# Designing a minibinder for a Turicibacter RNA 2',3'-cyclic phosphodiesterase

This site on the Turicibacter RNA 2',3'-cyclic phosphodiesterase mixes arginines and lysines with aromatic and other nonpolar side chains. Charged groups are comfortable in water, so a binder that buries them must offer good partners in exchange. How should a 94-residue minibinder arrange its side chains to do that?

Target sequence: MKRLFIGVKFSDDVNDYFQTSQLMVEKYCERANYTRYDNFHLTLRFLGMIEESKVPEIVQIIKDLEVQRMKLFFDHIGFFNKKGRYVIYMGCQPAVELTDYVMKLNDKLVKHSLIEKGEQIYTPHITLCRHSKLLVPLVDISRGITIERQAEILNVTLFESINVDGTLMYRPLFTRELV

Starting binder: QYTLEDVKKYMSKDVIKILKDFYEENKEELGMSLEEFLIYMLKLEDFLFDQFINNPKAAINYLKSMGFTEEEASILTEEFLYDDFGFSFGYYPY

The two are predicted to dock like this:
Amino acid sequence: MKRLFIGVKFSDDVNDYFQTSQLMVEKYCERANYTRYDNFHLTLRFLGMIEESKVPEIVQIIKDLEVQRMKLFFDHIGFFNKKGRYVIYMGCQPAVELTDYVMKLNDKLVKHSLIEKGEQIYTPHITLCRHSKLLVPLVDISRGITIERQAEILNVTLFESINVDGTLMYRPLFTRELV
Amino acid sequence: QYTLEDVKKYMSKDVIKILKDFYEENKEELGMSLEEFLIYMLKLEDFLFDQFINNPKAAINYLKSMGFTEEEASILTEEFLYDDFGFSFGYYPY
């Protein structure tokens, strides 16, 4: 069994922007679990625990789906409330091409019995930190940090989530470069 | 405080399955209902974060001391401390 997700890795200049924004967020937090630089990513679909024998099937879905390079415009700091602790993320303007791709990807994965059909809302985001305990109200963070960054989705990668000696790592199993 | 709806909201199907299987193997020793156990484990997530932030090996060892296997403890720790993969249930944007 492997813990798998399908996602996007950005260029170093974009990851540097994420890290700079993360440092700005850190000033407002008492404690949080900050995303490691090497782990910055956009999740397209979490798969959970998957039998290793199914990896070729997932790879074929990634290879076969029609998709081109896509532009994103990151424009805000957002928050997910998880039991009174927050995931703080960088969010983007609505991205119709990305949402359409994720919907088609999910449909294929359902047809292959790799995920269950659901009504989950896809919110594209770059997690900056998790389990944050805030020093200030949420609005002070979003007002205090301006986000304006264009980025391009250049690849789709099947990642394995692994813990190596206490370090969370995302190991690429297959990468499709987009044109 | 926490309810069964919170469990469904904050825990993946993989984690819920691990916890249900663990409950069935240990229910006489646990002395609580399945619902009570799942809510207890949701509260345990907060404890593990507070005690073992940035120390997932210690969190894994704590869970193994409760009777989870190494694989189960690793999966629970990844979800409880990192939450990248709780996304099966969607996020609440603000």

All structures and binding effects here are inferred by computation, and none is measured. Each variant mutates the best binder so far, called the parent, and is compared with it.

## Lys57 to Ala

Problem: Binder Lys57, in helix 4, grazes target Asp165. Is replacing it with Ala a predicted downgrade?

Solution: No, essentially a lateral move, and the parent stays. Ala brushes target Gly166 instead. The lysine's marginal contact apparently contributes little.

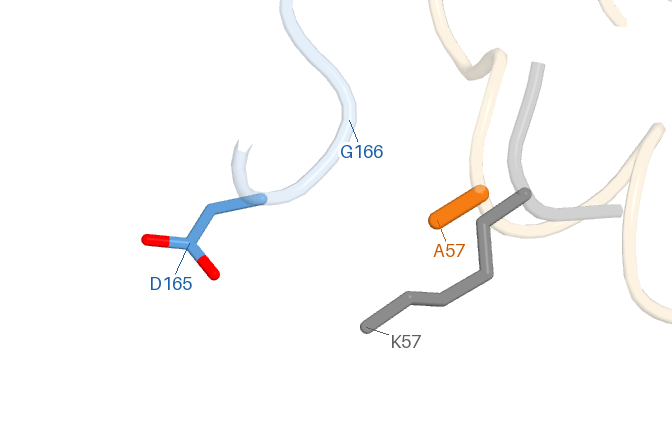
Lys57 to Ala near target Asp165 and Gly166, with the old side chain gray, the new one orange and target residues blue. The close-ups each come from a single predicted structure, whose polar contacts are dashed; the text follows the consensus of the predictions, so the two can differ.

## Ile53 to Met

Problem: Binder loop residue Ile53 lightly touches target Arg31, Ala32 and Asn33. Would Met be predicted to bind weaker or stronger?

Solution: Probably neither, so the parent stands. Met rests against target Arg31 and Ala32, suggesting that either nonpolar side chain serves.

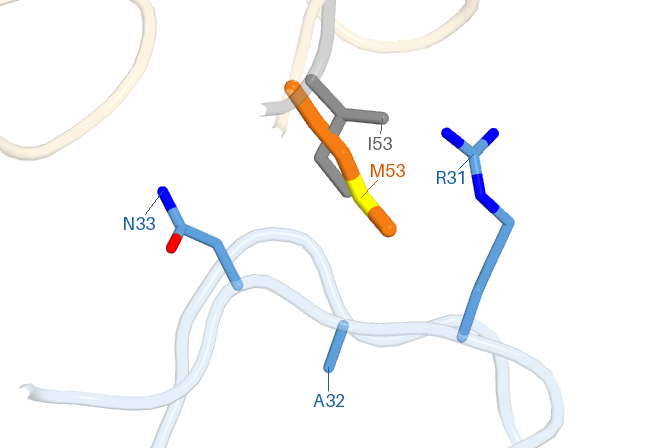
Ile53 to Met beside target Arg31, Ala32 and Asn33.

## Ser12 to His

Problem: Binder Ser12, in a loop, has no lasting target contact. Does His leave predicted binding better or worse?

Solution: Better, and this variant becomes the parent. His packs against target Phe46, plausibly reaching aromatic surface that serine cannot. The pose also shifts: binder Glu79 trades its salt bridge with target Arg3 for one with Lys82, and binder Asp84 takes up Arg3. The gain may therefore extend beyond the new ring.

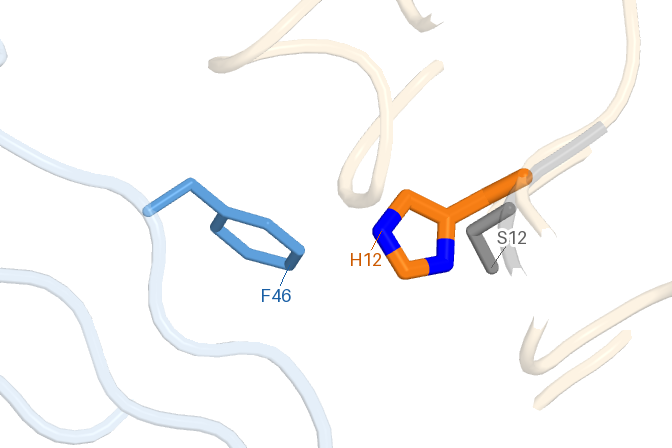
Ser12 to His beside target Phe46.

## Phe49 to Leu and Phe85 to Leu

Problem: Binder Phe49, in helix 3, contacts target Arg31, Ala32, Asn33 and His131. Binder loop residue Phe85 lies against target Arg3, Phe46 and Met49. Does making both Leu hurt or help predicted binding?

Solution: Neither, and the parent is kept. Leu49 packs against target Arg85 and His131, and its backbone hydrogen-bonds to Arg31. Leu85 keeps target Arg3 and Phe46 but loses Met49. The rings seem replaceable, though opposing effects could cancel.

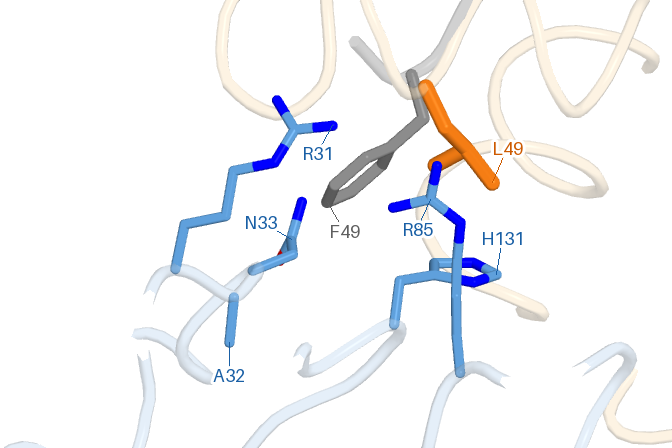
Phe49 to Leu among target Arg31, Ala32, Asn33, Arg85 and His131.

## Asp50 to Asn and Phe85 to Tyr

Problem: Binder Asp50, in helix 3, forms a salt bridge with target Arg85 and a backbone hydrogen bond to Arg31. Binder Phe85 contacts target Arg3, Phe46 and Met49. Are Asn50 and Tyr85 together a predicted downgrade?

Solution: Yes, a large one, and both are dropped. No reliable binding pose emerges. Asn removes a charge partner, while Tyr brings a hydroxyl to a largely nonpolar patch; either could be responsible.

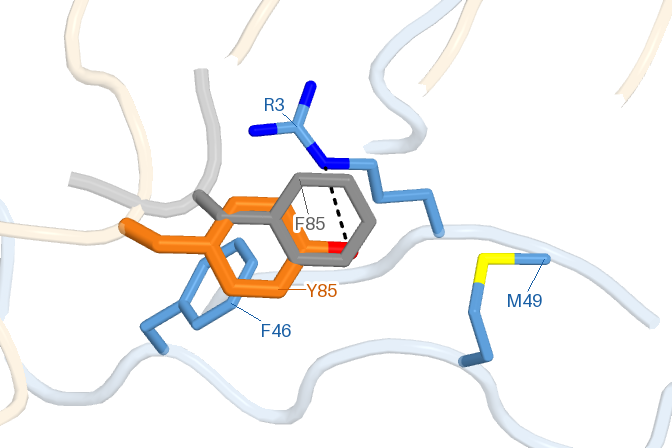
Phe85 to Tyr with target Arg3, Phe46 and Met49.

## Tyr91 to Phe

Problem: Binder loop residue Tyr91 makes no persistent target contact. Would Phe be expected to bind weaker or stronger?

Solution: Weaker, most likely, so Tyr stays. Phe skims target Phe80 and Asn81, and binder Asp84 loses its salt bridge to target Arg3. The contacts do not explain why the hydroxyl should matter.

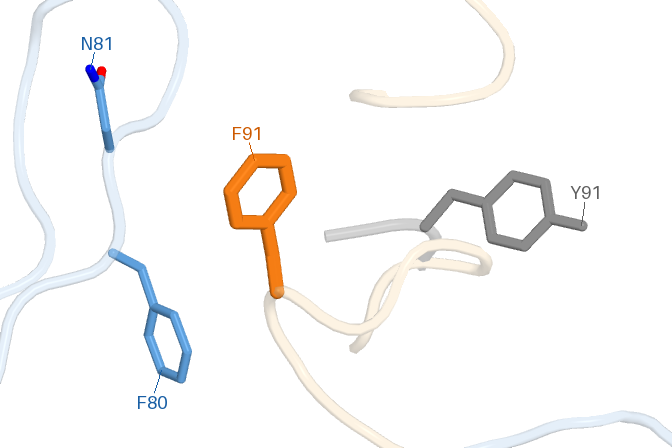
Tyr91 to Phe near target Phe80 and Asn81, with the old binder overlaid on the new pose.

## Leu42 to Phe and Glu45 to Ala

Problem: In binder helix 3, Leu42 leans on target Lys83, while Glu45 forms salt bridges with target Lys82 and Lys83 and contacts His131. Do Phe42 and Ala45 leave predicted binding better or worse?

Solution: Far worse, and the parent stands. The model cannot place this variant with confidence. Lost charge pairing is a plausible cause, but so is crowding by Phe.

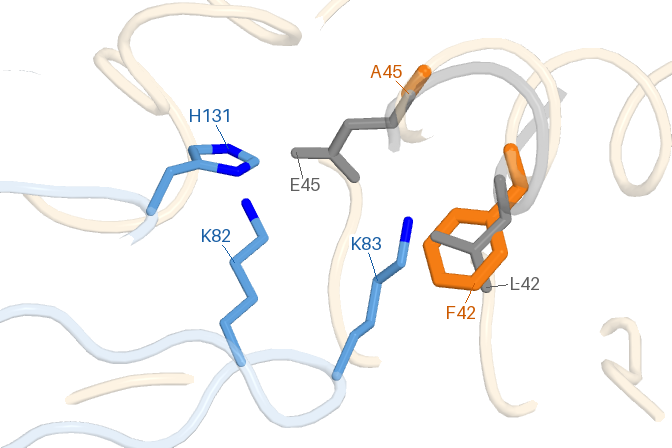
Leu42 to Phe and Glu45 to Ala with target Lys82, Lys83 and His131.

## Asn54 to Tyr and Glu78 to Asp

Problem: Binder loop residue Asn54 has no regular target partner. Binder Glu78, in helix 5, forms a salt bridge with target Arg3 and packs against Asn163. Do Tyr54 and Asp78 hurt or help predicted binding?

Solution: They help greatly, and both enter the parent. Tyr54 just reaches target Arg31. Asp78 keeps the earlier contacts, adds a hydrogen bond to target Asn163 and packs against Leu168. The shorter acid may fit more snugly, but this variant cannot divide the credit.

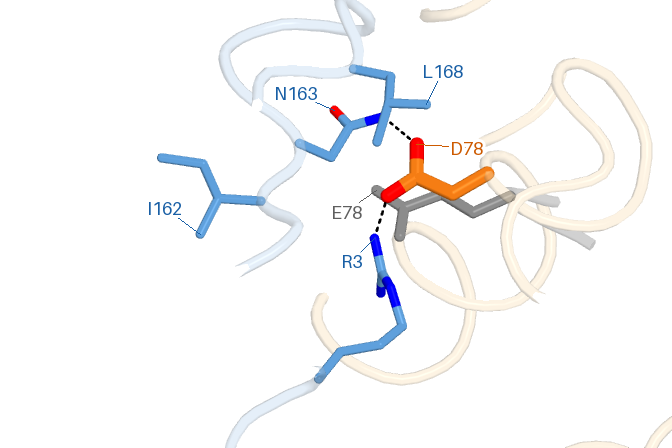
Glu78 to Asp among target Arg3, Ile162, Asn163 and Leu168.

## Phe89 to Val

Problem: Binder loop residue Phe89 has no stable target contact. Is Val a predicted downgrade?

Solution: No, the two are about level, and Phe stays. Val finds no steady partner either, so there seems little to lose.

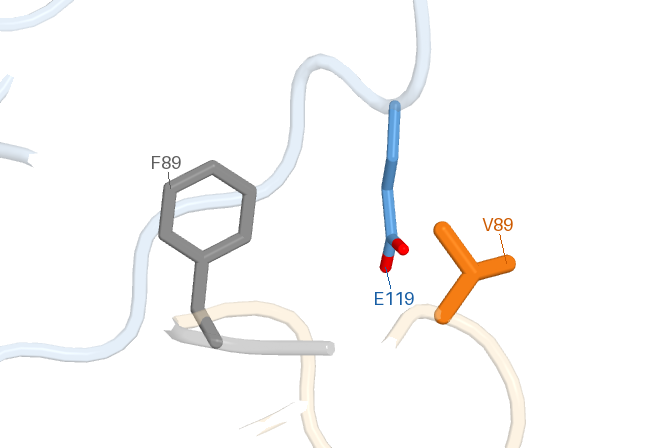
Phe89 to Val with target Glu119, with the old binder overlaid on the new pose.

## Tyr82 to Pro

Problem: Binder Tyr82, in helix 5, packs against target Asn33 and Leu168. Its backbone hydrogen-bonds to target Arg130, and its side chain to the backbone of target Gly166. Would Pro be predicted to bind weaker or stronger?

Solution: Much weaker, most likely, so Tyr stays. No convincing pose is found. Proline lacks the aromatic ring, the hydroxyl and the backbone NH, so it probably disrupts both the contacts and the helix.

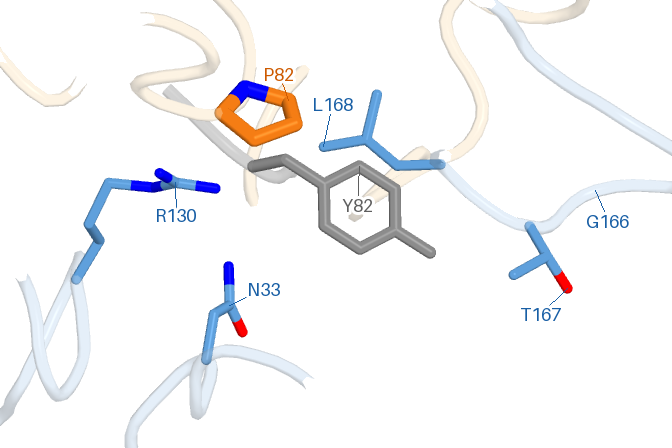
Tyr82 to Pro with target Asn33, Arg130, Gly166, Thr167 and Leu168.

## Phe80 to Trp and Tyr91 to Phe

Problem: Binder Phe80, in helix 5, hydrogen-bonds through its backbone to target His131, and binder Tyr91 now grazes target Gln120. Do Trp80 and Phe91 leave predicted binding better or worse?

Solution: Far worse, and neither is kept. The pose becomes uncertain. Trp's bulk may disturb the helix, but Phe91 alone was unfavorable in an earlier parent, so Trp cannot take all the blame.

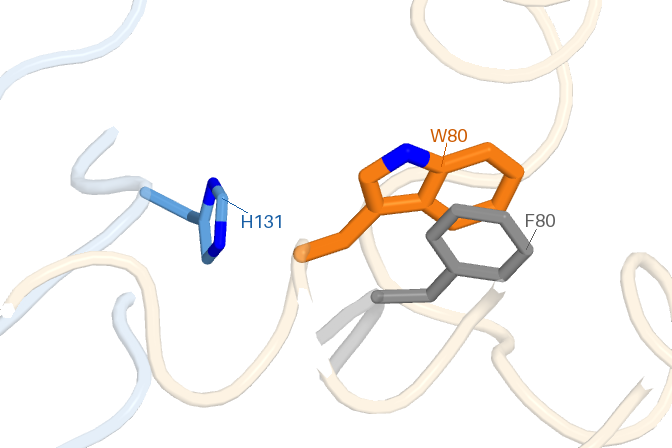
Phe80 to Trp with target His131.

## Tyr54 to Ile

Problem: Binder Tyr54 makes glancing contact with target Arg31. Does Ile hurt or help predicted binding?

Solution: Neither, and Tyr remains. Ile has no steady target contact, so the ring appears dispensable. This hints, without proof, that binder Asp78 drove the earlier joint gain.

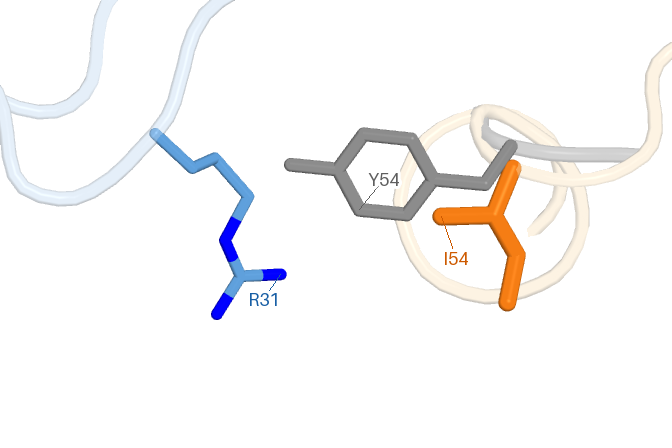
Tyr54 to Ile near target Arg31.

## Ser88 to Ala

Problem: Binder loop residue Ser88 sits against target Phe46. Is Ala a predicted downgrade?

Solution: No, it is about even, and the parent stays. Ala brushes target Phe80 instead. The hydroxyl seems to add little.

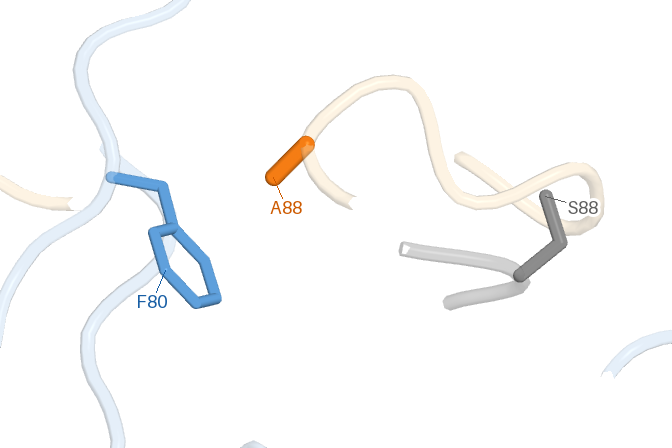
Ser88 to Ala near target Phe80, with the old binder overlaid on the new pose.

## Asp78 to Gly and Leu81 to Phe

Problem: Binder Asp78 engages target Arg3, Asn163 and Leu168. In the same helix, the backbone of Leu81 hydrogen-bonds to target Asn33. Would Gly78 with Phe81 be expected to bind weaker or stronger?

Solution: Much weaker, most likely, so the parent stands. Phe81 preserves the backbone bond, while Gly78 loses the aspartate's contacts and may loosen the helix. That points toward Gly, although Phe is not tested alone.

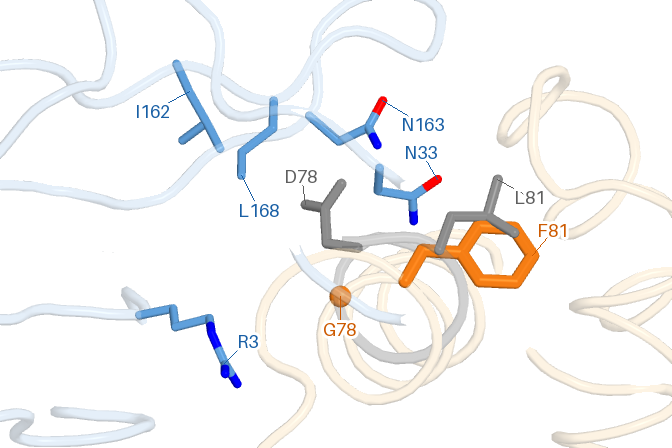
Asp78 to Gly and Leu81 to Phe with target Arg3, Asn33, Ile162, Asn163 and Leu168.

## Phe49 to Val

Problem: Binder Phe49 now lies against target Ala32, Asn33 and His131. Does Val leave predicted binding better or worse?

Solution: Better, and this variant becomes the parent. Val packs against target Arg85 and His131, with a backbone hydrogen bond to Arg31. Binder Asp46 gains a salt bridge to target Arg85, and binder Ile53 and Tyr54 engage target Ala32. A smaller side chain may let these neighbors settle closer. Leu made the same contacts as Val without a gain, but in another parent and alongside a second mutation.

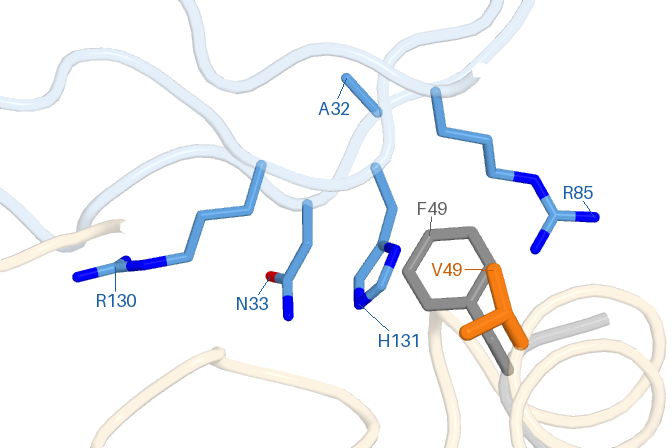
Phe49 to Val among target Ala32, Asn33, Arg85, Arg130 and His131.

## Ile53 to Lys

Problem: Binder Ile53 now packs against target Arg31, Ala32 and Asn33. Does Lys hurt or help predicted binding?

Solution: It hurts, and Ile stays. Lys places a positive charge near target Arg31, and binder Val49 and Asp50 lose their backbone bonds to that arginine. Since uncharged Met was tolerated, repulsion is the likely cause.

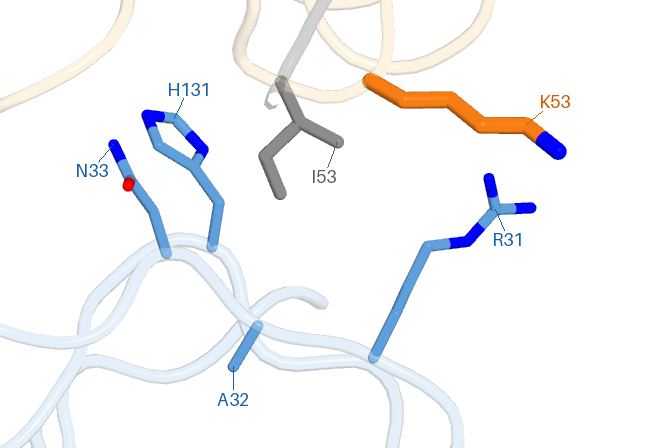
Ile53 to Lys near target Arg31, Ala32, Asn33 and His131.

## Glu79 to Asp

Problem: Binder Glu79, in helix 5, forms a salt bridge with target Lys82. Is Asp a predicted downgrade?

Solution: Yes, a large one, so Glu stays. Asp only skims target Arg3 and Lys82, and binder Asp78 loses its salt bridge to Arg3. The charge is unchanged, so the shorter reach probably matters.

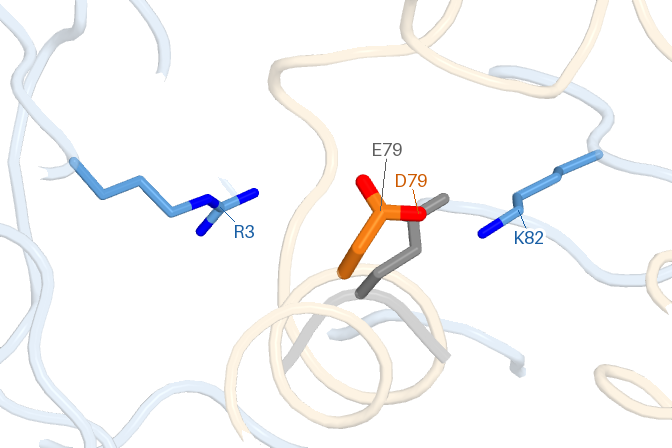
Glu79 to Asp near target Arg3 and Lys82.

## The final design

The best design carries Ser12 to His, Phe49 to Val, Asn54 to Tyr and Glu78 to Asp. It is predicted to bind far better than the start, with a confidently modelled interface.

Final binder: QYTLEDVKKYMHKDVIKILKDFYEENKEELGMSLEEFLIYMLKLEDFLVDQFIYNPKAAINYLKSMGFTEEEASILTDEFLYDDFGFSFGYYPY

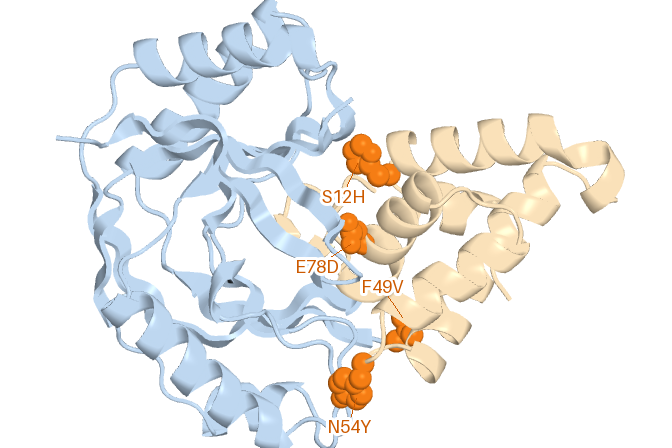
The final complex, with the target pale blue, the binder pale orange and side chains that differ from the start as orange spheres.

## What this target wants

The predictions favor acids with the reach to meet the target's positive charges. Binder Asp78 and Asp84 pair with target Arg3, and binder Glu79 with target Lys82. Binder Glu45, Asp46 and Asp50 cover target Lys82, Lys83 and Arg85. Length appears to matter position by position: Asp suits 78, whereas 79 prefers Glu.

They also favor binder His12 and nonpolar residue 85 against target Phe46, small nonpolar Val49 by target His131, an uncharged residue 53 along target Arg31 to Asn33, and binder Tyr82 against target Asn33 and Leu168. Binder positions 54, 57, 88 and 89 tolerate the replacements tried.

The predictions argue against positive charge at binder position 53, Pro at 82, Asp at 79 and Phe at 91. Removing the acids at 45, 50 or 78, or enlarging binder Phe80, also looks risky, although each was tested only alongside another mutation.